The target is a phage protein.

Target sequence: MARLSDLVNVNINRDSITIQGTPIPVIFTFKSFPYIEEAYGKPYHVFENDINRMLVGKNVRLGKNEIRLMNALIYAMVRSGGTHCTLAEIEGAIPLSDLPGIFQTALNIFNNQNFQKSDMDKIKTEKKN

Starting minibinder sequence: MEELRRKVAEALESRDKIDLFIAKLDLQIYLAETEDEGGEEREEAERMFEEVERAMREVARQQ

Backbone model:
């Protein structure tokens, strides 16, 4: 008898974000897409385009739309990481002053993991440090 | 303020688009929270904000 968890790592993007001092497990995979669409209210490809535009856009301000993009990503990663919550709970749990740091972690996971693989033609896995 | 200054300096050195964007967000929040205040730290934050925006424009221009 075999379960998927016996054969492969079912937590391939095993990361965490810290909310109010508590590390919350997060994951960003195709399982995250429905949560993003739920929170953002638009198809995933629109979200992806909008988040990339925000990162390099001119005249970008910290406004309602930007906060919505940030919270949608965080919500989706928390939900797909196994923690039950609502978008409203995510929005209420993160003080505005903490949002950039939490979003930075989420963005690094988002940018590194499942949607930067095409850039991995460079064999530079020499990491961190 | 020291943490903010450090984040900004690191972003300006790396020129990484994510780091620059996050530094900008931190500065925007600080400036919004201190809107009715004056002082040396707020003026420094305003200068850092302009510097970060300039770096972001330079990074975008090099595409």
């Amino acid at each position: 008898m075999a379960r998927l968890s016996d054969l492969v790592n079912v937590n391939i993007n095993r990361d965490s974000i810290t909310i109010q001092g508590t590390p919350i497990p997060v994951i960003f995979t195709f399982k995250s897409f429905p949560y993003i669409e739920e929170a953002y209210g638009k198809p995933y490809h629109v979200f992806e385009n909008d988040i990339n535009r925000m990162l390099v856009g001119k005249n970008v301000r910290l406004g309602k739309n930007e906060i919505r993009l940030m919270n949608a990503l965080i919500y989706a990663m928390v939900r797909s990481g196994g923690t039950h919550c609502t978008l409203a709970e995510i929005e209420g749990a993160i003080p505005l002053s903490d949002l950039p740091g939490i979003f930075q972690t989420a963005l690094n996971i988002f940018n590194n993991q499942n949607f930067q693989k095409s850039d991995m033609d460079k064999i530079k896995t020499e990491k961190k440090n | 303020m020291e943490e903010l200054r450090r984040k900004v300096a690191e972003a300006l050195e790396s020129r990484d688009k994510i780091d620059l964007f996050i530094a900008k967000l931190d500065l925007q929040i600080y400036l919004a929270e201190t809107e009715d205040e004056g002082g040396e730290e707020r003026e420094e934050a305003e200068r850092m904000f302009e510097e970060v925006e300039r770096a972001m424009r330079e990074v975008a221009r090099q595409q």

Nothing here was measured experimentally; all structures and binding effects are computational predictions.

## Mutant 1: K17F and A60Y

With K17F and A60Y, the binder was predicted to bind more weakly than the starting design. Binder K17, in helix 2, had only grazed target L55 and V56, while binder A60, in helix 3, had grazed target V56. Aromatic rings may have been too bulky at these edges, but the mutant had no reliable pose to confirm this. The starting design remained the incumbent.

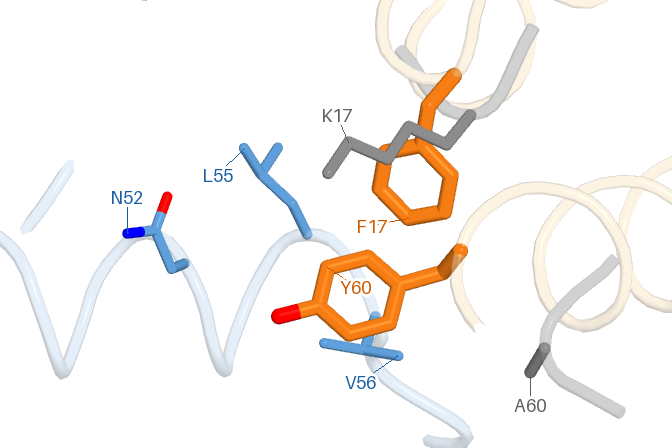
K17F and A60Y near target L55 and V56, with old side chains in gray, new ones in orange and target residues in blue. In every panel, a dashed line is a polar contact in that particular model; only those that persist from model to model count as bonds in the text.

## Mutant 2: D16N and F21Y

The modelled interaction got stronger with D16N and F21Y. Binder position 16, in a loop, made no steady target contact as either residue. In helix 2, F21 had packed against target M54, L55, M70 and F103. Y21 kept M54 and L55, exchanged the other contacts for L107 and hydrogen-bonded to target E66. Binder I18 gained target L55, and binder L25 traded target M70 for F103.

Tyrosine plausibly suited this site by offering a ring to the hydrophobic residues and a hydroxyl to the nearby acid, although its effect was not separated from that of D16N. This mutant became the incumbent.

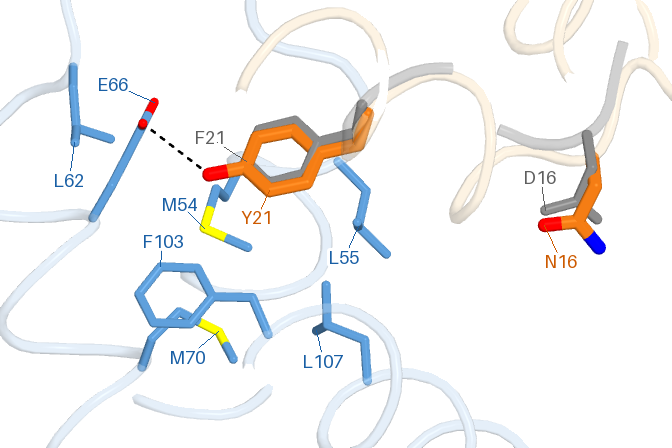
F21Y and D16N, shown with target M54, L55, E66 and L107.

## Mutant 3: K17M

K17M underperformed the incumbent in silico by a wide margin. Binder K17 had been packing against target L55, and the methionine variant could not be placed with confidence. Methionine can make similar nonpolar contacts, so the lost packing is not an obvious explanation; the lysine's charge may have mattered. K17 was retained.

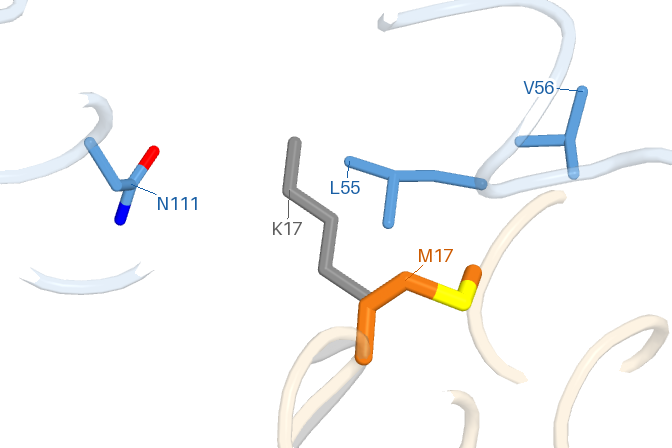
K17M beside target L55, V56 and N111.

## Mutant 4: L25Q

L25Q was predicted to diminish binding sharply. Binder L25, in the middle of helix 2, had rested against target L62, P100 and F103. No dependable pose emerged for glutamine, whose amide would probably be costly to bury among these nonpolar side chains. Leucine stayed.

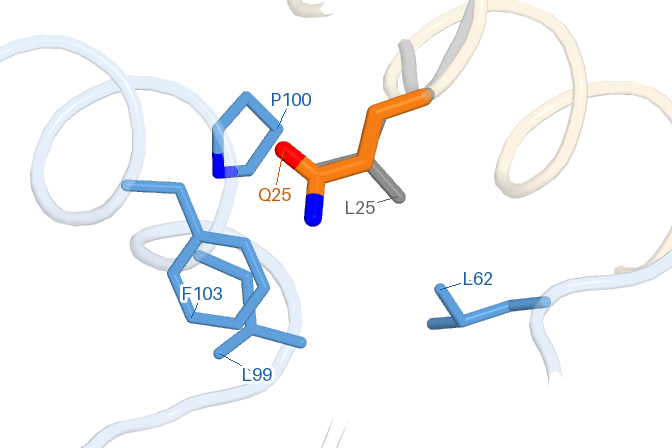
L25Q laid onto the earlier design's pose, with target L62, P100 and F103.

## Mutant 5: Q28W and R57E

Combining Q28W and R57E made the modelled interaction weaker. Binder Q28, in helix 2, had hydrogen-bonded to the backbone of target N59, V60 and R61 and packed against V60 and R61. W28 packed against target R61 and L62 without those bonds. In helix 3, R57E removed a positive charge close to target K58, but the glutamate found no steady partner.

The pose shifted, bringing binder Y21, K24 and L25 onto target V60, while binder K17 and I18 left target L55 and I18 also left N108. The lost backbone bonds may have outweighed any relief from charge repulsion. Neither mutation was kept.

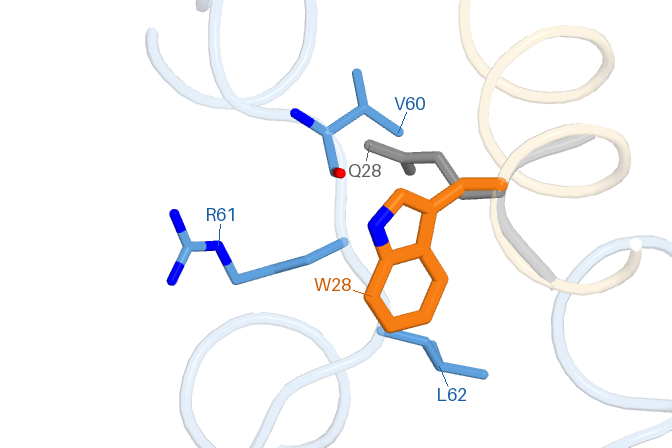
Q28W with target V60, R61 and L62, the old binder laid onto the new pose.

## Mutant 6: Q28Y and E53K

The mutant carrying Q28Y and E53K was predicted to bind more weakly. Binder Y28 lay against target V60, R61 and L62 but, like tryptophan, made none of glutamine's backbone hydrogen bonds. Binder E53, in helix 3, had brushed target K58 and N59, whereas K53 had no steady contact. Binder I29 also lost target L96. Together, the two aromatic substitutions suggested that this target loop is better served by a hydrogen-bonding amide, though neither was tested alone. The incumbent stood.

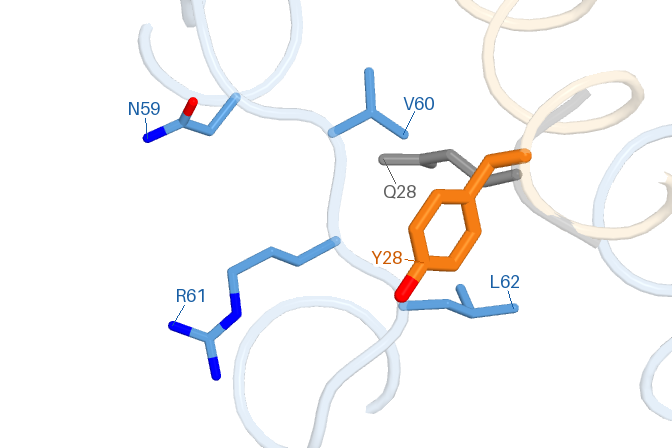
Q28Y beside target N59, V60, R61 and L62.

## Mutant 7: I18W and Q28I

I18W with Q28I greatly underperformed in silico. Binder I18, early in helix 2, had fitted against target L55, L107, N108 and N111, where tryptophan may be too large. Isoleucine at binder position 28 has no side-chain group able to hydrogen-bond to the target backbone. With the pose uncertain, either could have been responsible, and both were dropped.

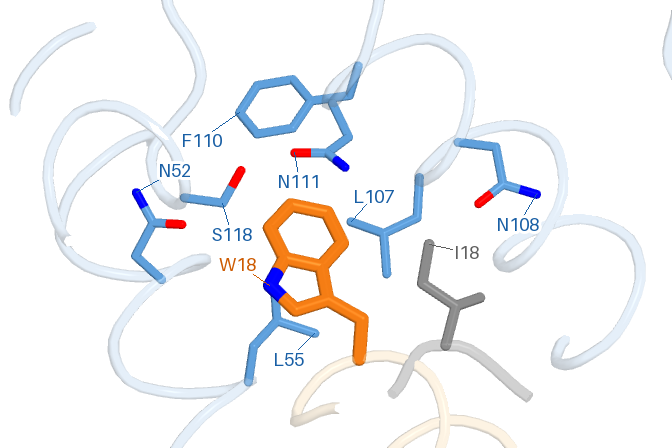
I18W with target L55, L107, N108 and N111.

## Mutant 8: K17R and Y21Q

The modelled interaction became much weaker with K17R and Y21Q. Binder K17 had packed on target L55, and binder Y21 on target M54, L55 and L107 while bonding to E66. Arginine preserved the charge, but glutamine removed the aromatic surface, which seems the larger disturbance. The mutant gave no trustworthy pose to settle this and was discarded.

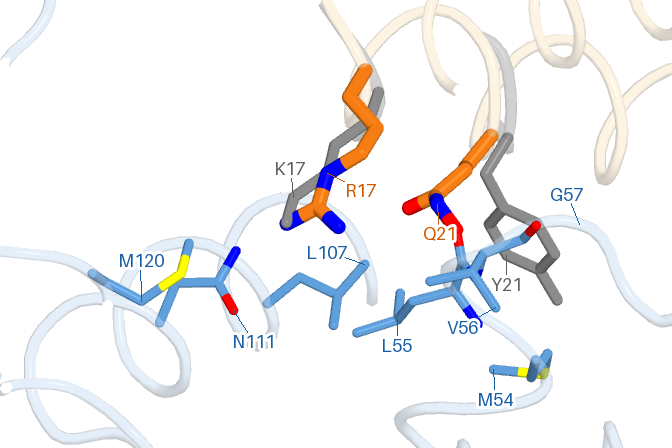
Y21Q and K17R near target M54, L55, V56 and L107.

## Mutant 9: L25Y

For L25Y, the prediction was far weaker binding. The leucine's contacts with target L62, P100 and F103 gave way to an unreliable pose. Since both glutamine and tyrosine had fared poorly, the site appeared to need a nonpolar side chain of about leucine's size. The incumbent was unchanged.

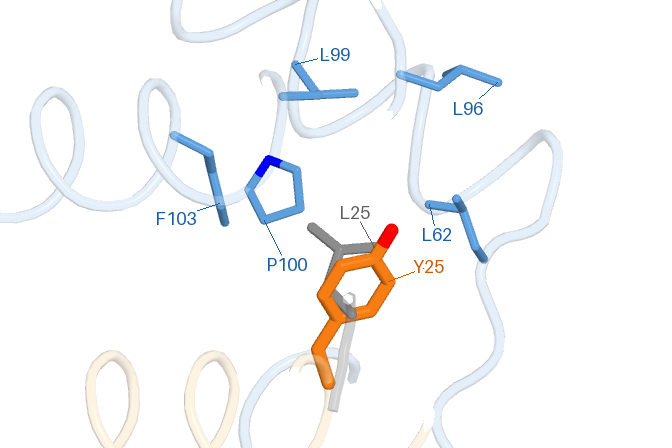
L25Y among target L62, L96, P100 and F103.

## Mutant 10: D19Y and F49Y

Together, D19Y and F49Y were predicted to diminish binding severely. Binder D19, in helix 2, had hydrogen-bonded to target Q104, and binder F49, in helix 3, had packed on target V60. Replacing a short carboxylate with a large ring may have disrupted the Q104 contact, but no confident placement was found and the two effects could not be separated. The pair was not carried forward.

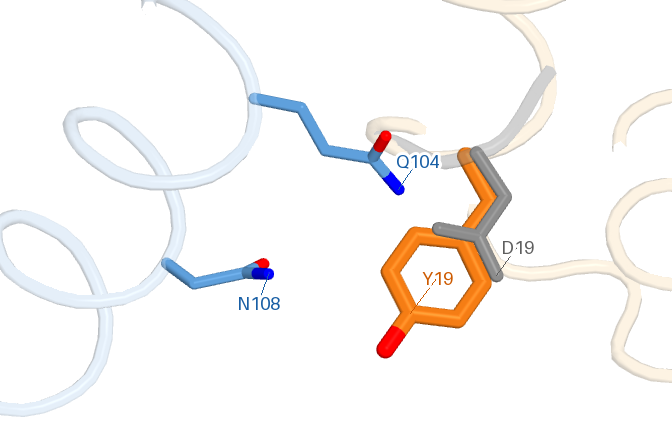
D19Y next to target Q104 and N108.

## Mutant 11: A60I

A60I alone was predicted to boost binding. Binder A60 was by now packing against target V56, and isoleucine kept that contact with a larger nonpolar surface. The pose shifted: binder K24 gained target V60, L25 gained target R61 and I29 gained target L62. Meanwhile, binder K17 and I18 lost target L55, and Y21 lost target L107.

A branched aliphatic side chain probably complemented the valine better than alanine did, although the repositioning may also have contributed. The earlier tyrosine, tested alongside K17F, gave no sign that bulk alone would do. This mutant became the incumbent.

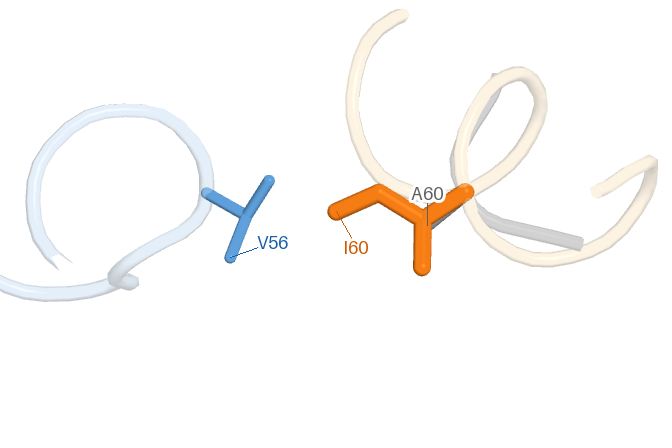
A60I against target V56, the old binder laid onto the new pose.

## Mutant 12: L25V and Q63T

With L25V and Q63T, the binder was predicted to bind much more weakly. Binder L25 had reached target R61, L62 and P100, but the shorter valine reached only L62. The binder's terminal residue 63 made no steady contact before or after. New packing of binder Y21 on target L107, I22 on target F103 and E53 on target K58 did not compensate. An underfilled site at position 25 was the likelier cause, and neither mutation was retained.

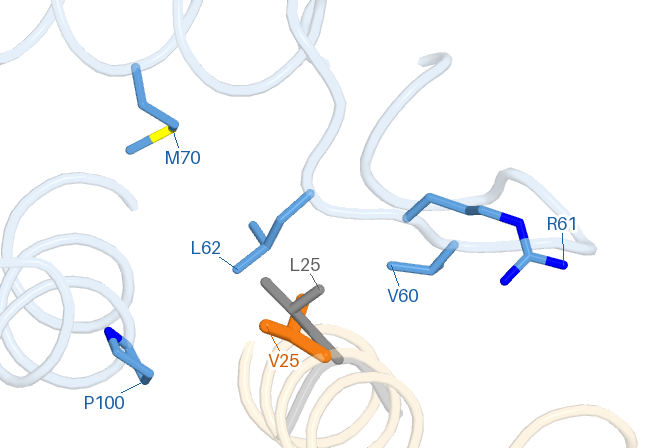
L25V with target R61, L62, M70 and P100.

## Mutant 13: K24H and E53A

K24H plus E53A fell far short of the incumbent in silico. Binder K24, in helix 2, had packed on target V60, and binder E53 had only skimmed target K58. Histidine lacks lysine's flexible reach, and alanine removes an acid near a target lysine. Either might have mattered, but the pose was too uncertain to say, and both were set aside.

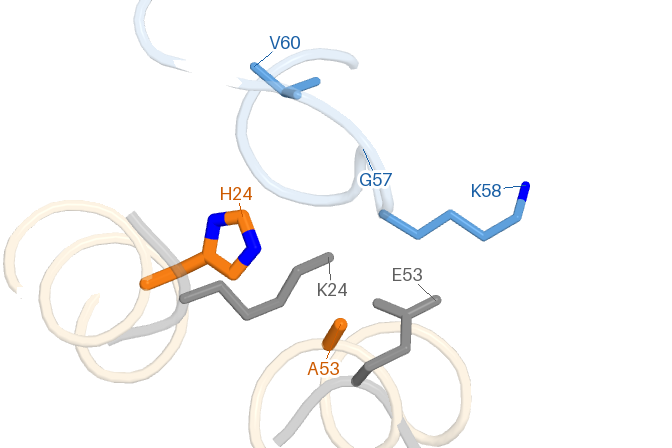
K24H and E53A near target G57, K58 and V60.

## Mutant 14: K7Q and L25M

A large weakening of the modelled interaction followed K7Q and L25M. Binder K7, in helix 1, had made only marginal contact with target Q104, whereas binder L25 had packed on target R61, L62 and P100. The mutant lacked a reliable pose. Methionine is nonpolar but unbranched, so the result hinted that leucine's shape mattered too, although K7Q could have contributed. The incumbent was kept.

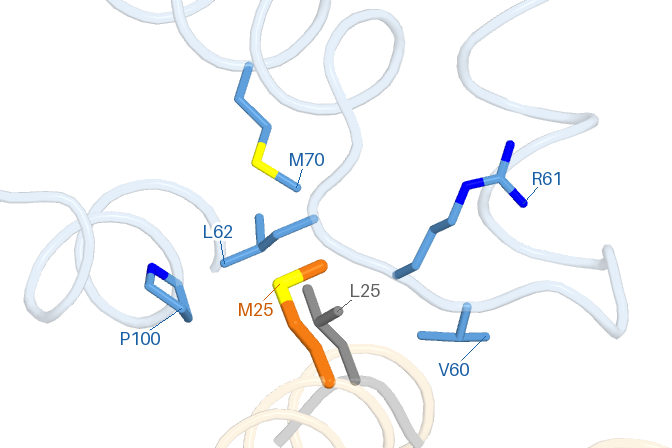
L25M with target R61, L62, M70 and P100.

## Mutant 15: I22L and F49L

The pairing of I22L and F49L was predicted to bind far more weakly. Binder I22, in helix 2, had packed against target Q104, while binder F49 no longer had a steady target contact. The mutant could not be positioned confidently, and the old contacts do not explain so large an effect from such mild changes. Both were dropped.

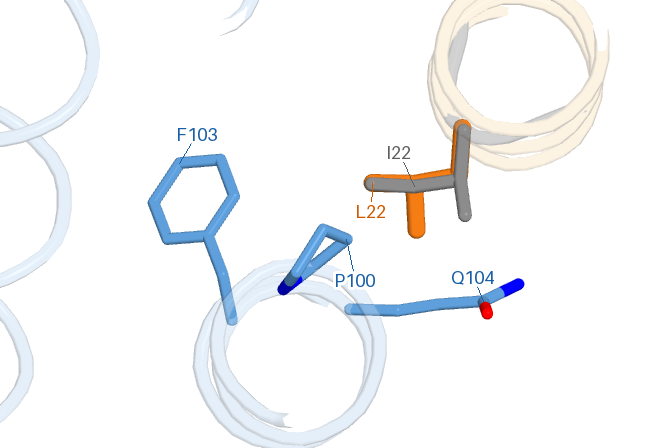
I22L laid onto the earlier design's pose, with target P100, F103 and Q104.

## Mutant 16: I22D and I60D

Introducing I22D and I60D greatly diminished predicted binding. The binder's isoleucines had packed against target Q104 and V56, respectively, and no convincing pose remained without them. Aspartate is short, charged and costly to strip of water, so it probably suited neither packing role. Both isoleucines stayed.

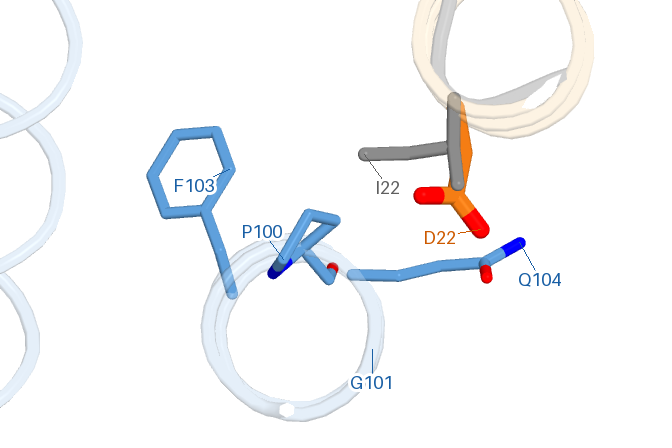
I22D laid onto the earlier design's pose, with target P100, G101, F103 and Q104.

## Mutant 17: D19S and K24D

D19S and K24D left the modelled interaction much weaker. Binder S19 only brushed target Q104, losing the aspartate's hydrogen bond, while binder D24 still packed on target V60. Binder D26 gained target P100, Q28 gained a bond to the target V60 backbone and I29 gained target L96, but L25 lost target R61. The missing Q104 bond or the charge reversal at position 24 may have outweighed these gains. The incumbent remained in place.

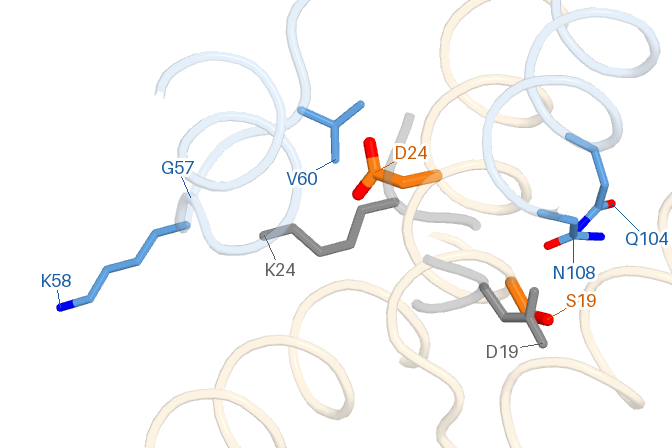
K24D and D19S with target K58, V60, Q104 and N108.

## Mutant 18: L25T and D26L

In silico, L25T with D26L underperformed heavily. Binder L25 had packed on target R61, L62 and P100, and its neighbor D26 had just grazed P100. The new pose was unreliable. Threonine is smaller and more polar than leucine, and adding a leucine next door probably could not replace the lost packing. Neither mutation was adopted.

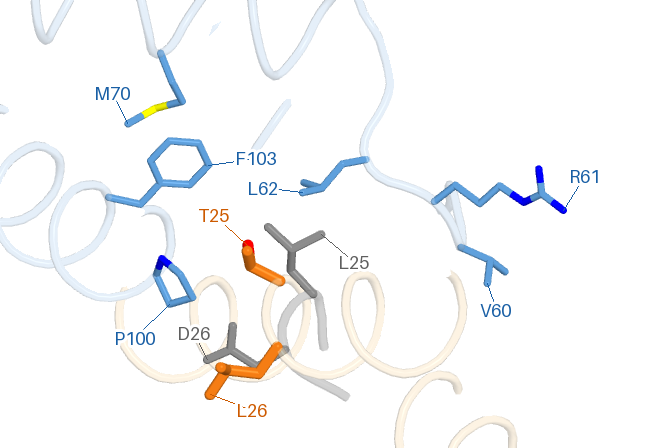
L25T and D26L near target R61, L62, P100 and F103.

## Mutant 19: F49Y and M56R

With F49Y and M56R, the binder was predicted to bind more tightly. In helix 3, binder F49 had made no steady contact, and binder M56 had only skimmed target L55. Y49 hydrogen-bonded to the backbone of target N59, and R56 to the backbone of target L55 and G57. Binder K24 exchanged packing on target V60 for a bond to the N59 backbone, Y21 gained target F103, and L25 traded target R61 for M70.

The hydroxyl and guanidinium groups plausibly helped by satisfying exposed target backbone, though their contributions were not separated. F49Y had also appeared in mutant 10, so the poor result there may have reflected D19Y or the earlier background. This mutant became the incumbent.

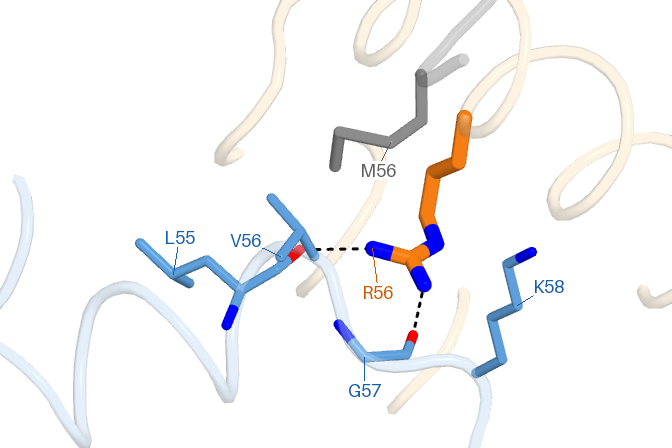
M56R beside target L55, V56, G57 and K58.

## The resulting design

Mutant 19 was the best design overall, carrying D16N, F21Y, F49Y, M56R and A60I. It far outperformed the starting design in silico, and its interface was predicted with confidence.

Final sequence: MEELRRKVAEALESRNKIDLYIAKLDLQIYLAETEDEGGEEREEAERMYEEVERARREVIRQQ

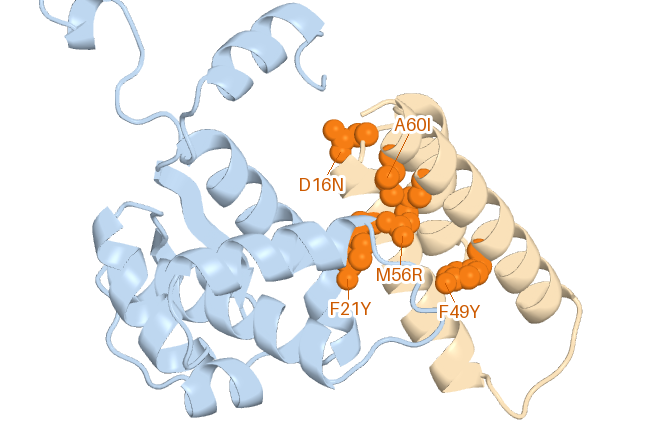
The whole final complex, with the target in pale blue, the binder in pale orange and side chains that differ from the start as orange spheres.

## What the predictions favor

The predictions favored a largely nonpolar face on binder helix 2. In the final model, binder I18 met target L107 and N111, and Y21 met target M54, L55, M70 and F103; its earlier bond to E66 was no longer evident. Binder I22 packed on target P100 and Q104, L25 on target L62, M70 and P100, and I29 on target L62, L96 and P100. On helix 3, binder I60 offered a branched aliphatic side chain to target V56.

Around this face, the favored groups were polar, especially hydrogen-bond partners for the target backbone from L55 to V60. Binder K24, Q28, Y49 and R56 filled that role. Binder D19 bonded to target Q104, and binder E35, never mutated, formed a salt bridge with target R61.

The clearest changes to avoid were replacements of binder L25, all of which fared far worse, and K17M, despite K17's peripheral position. Paired mutations gave less certain warnings against losing the ring at 21, the amide at 28, the acid at 19 or the lysine at 24, and against tryptophan at 18, altering I22 or placing an acid at 60.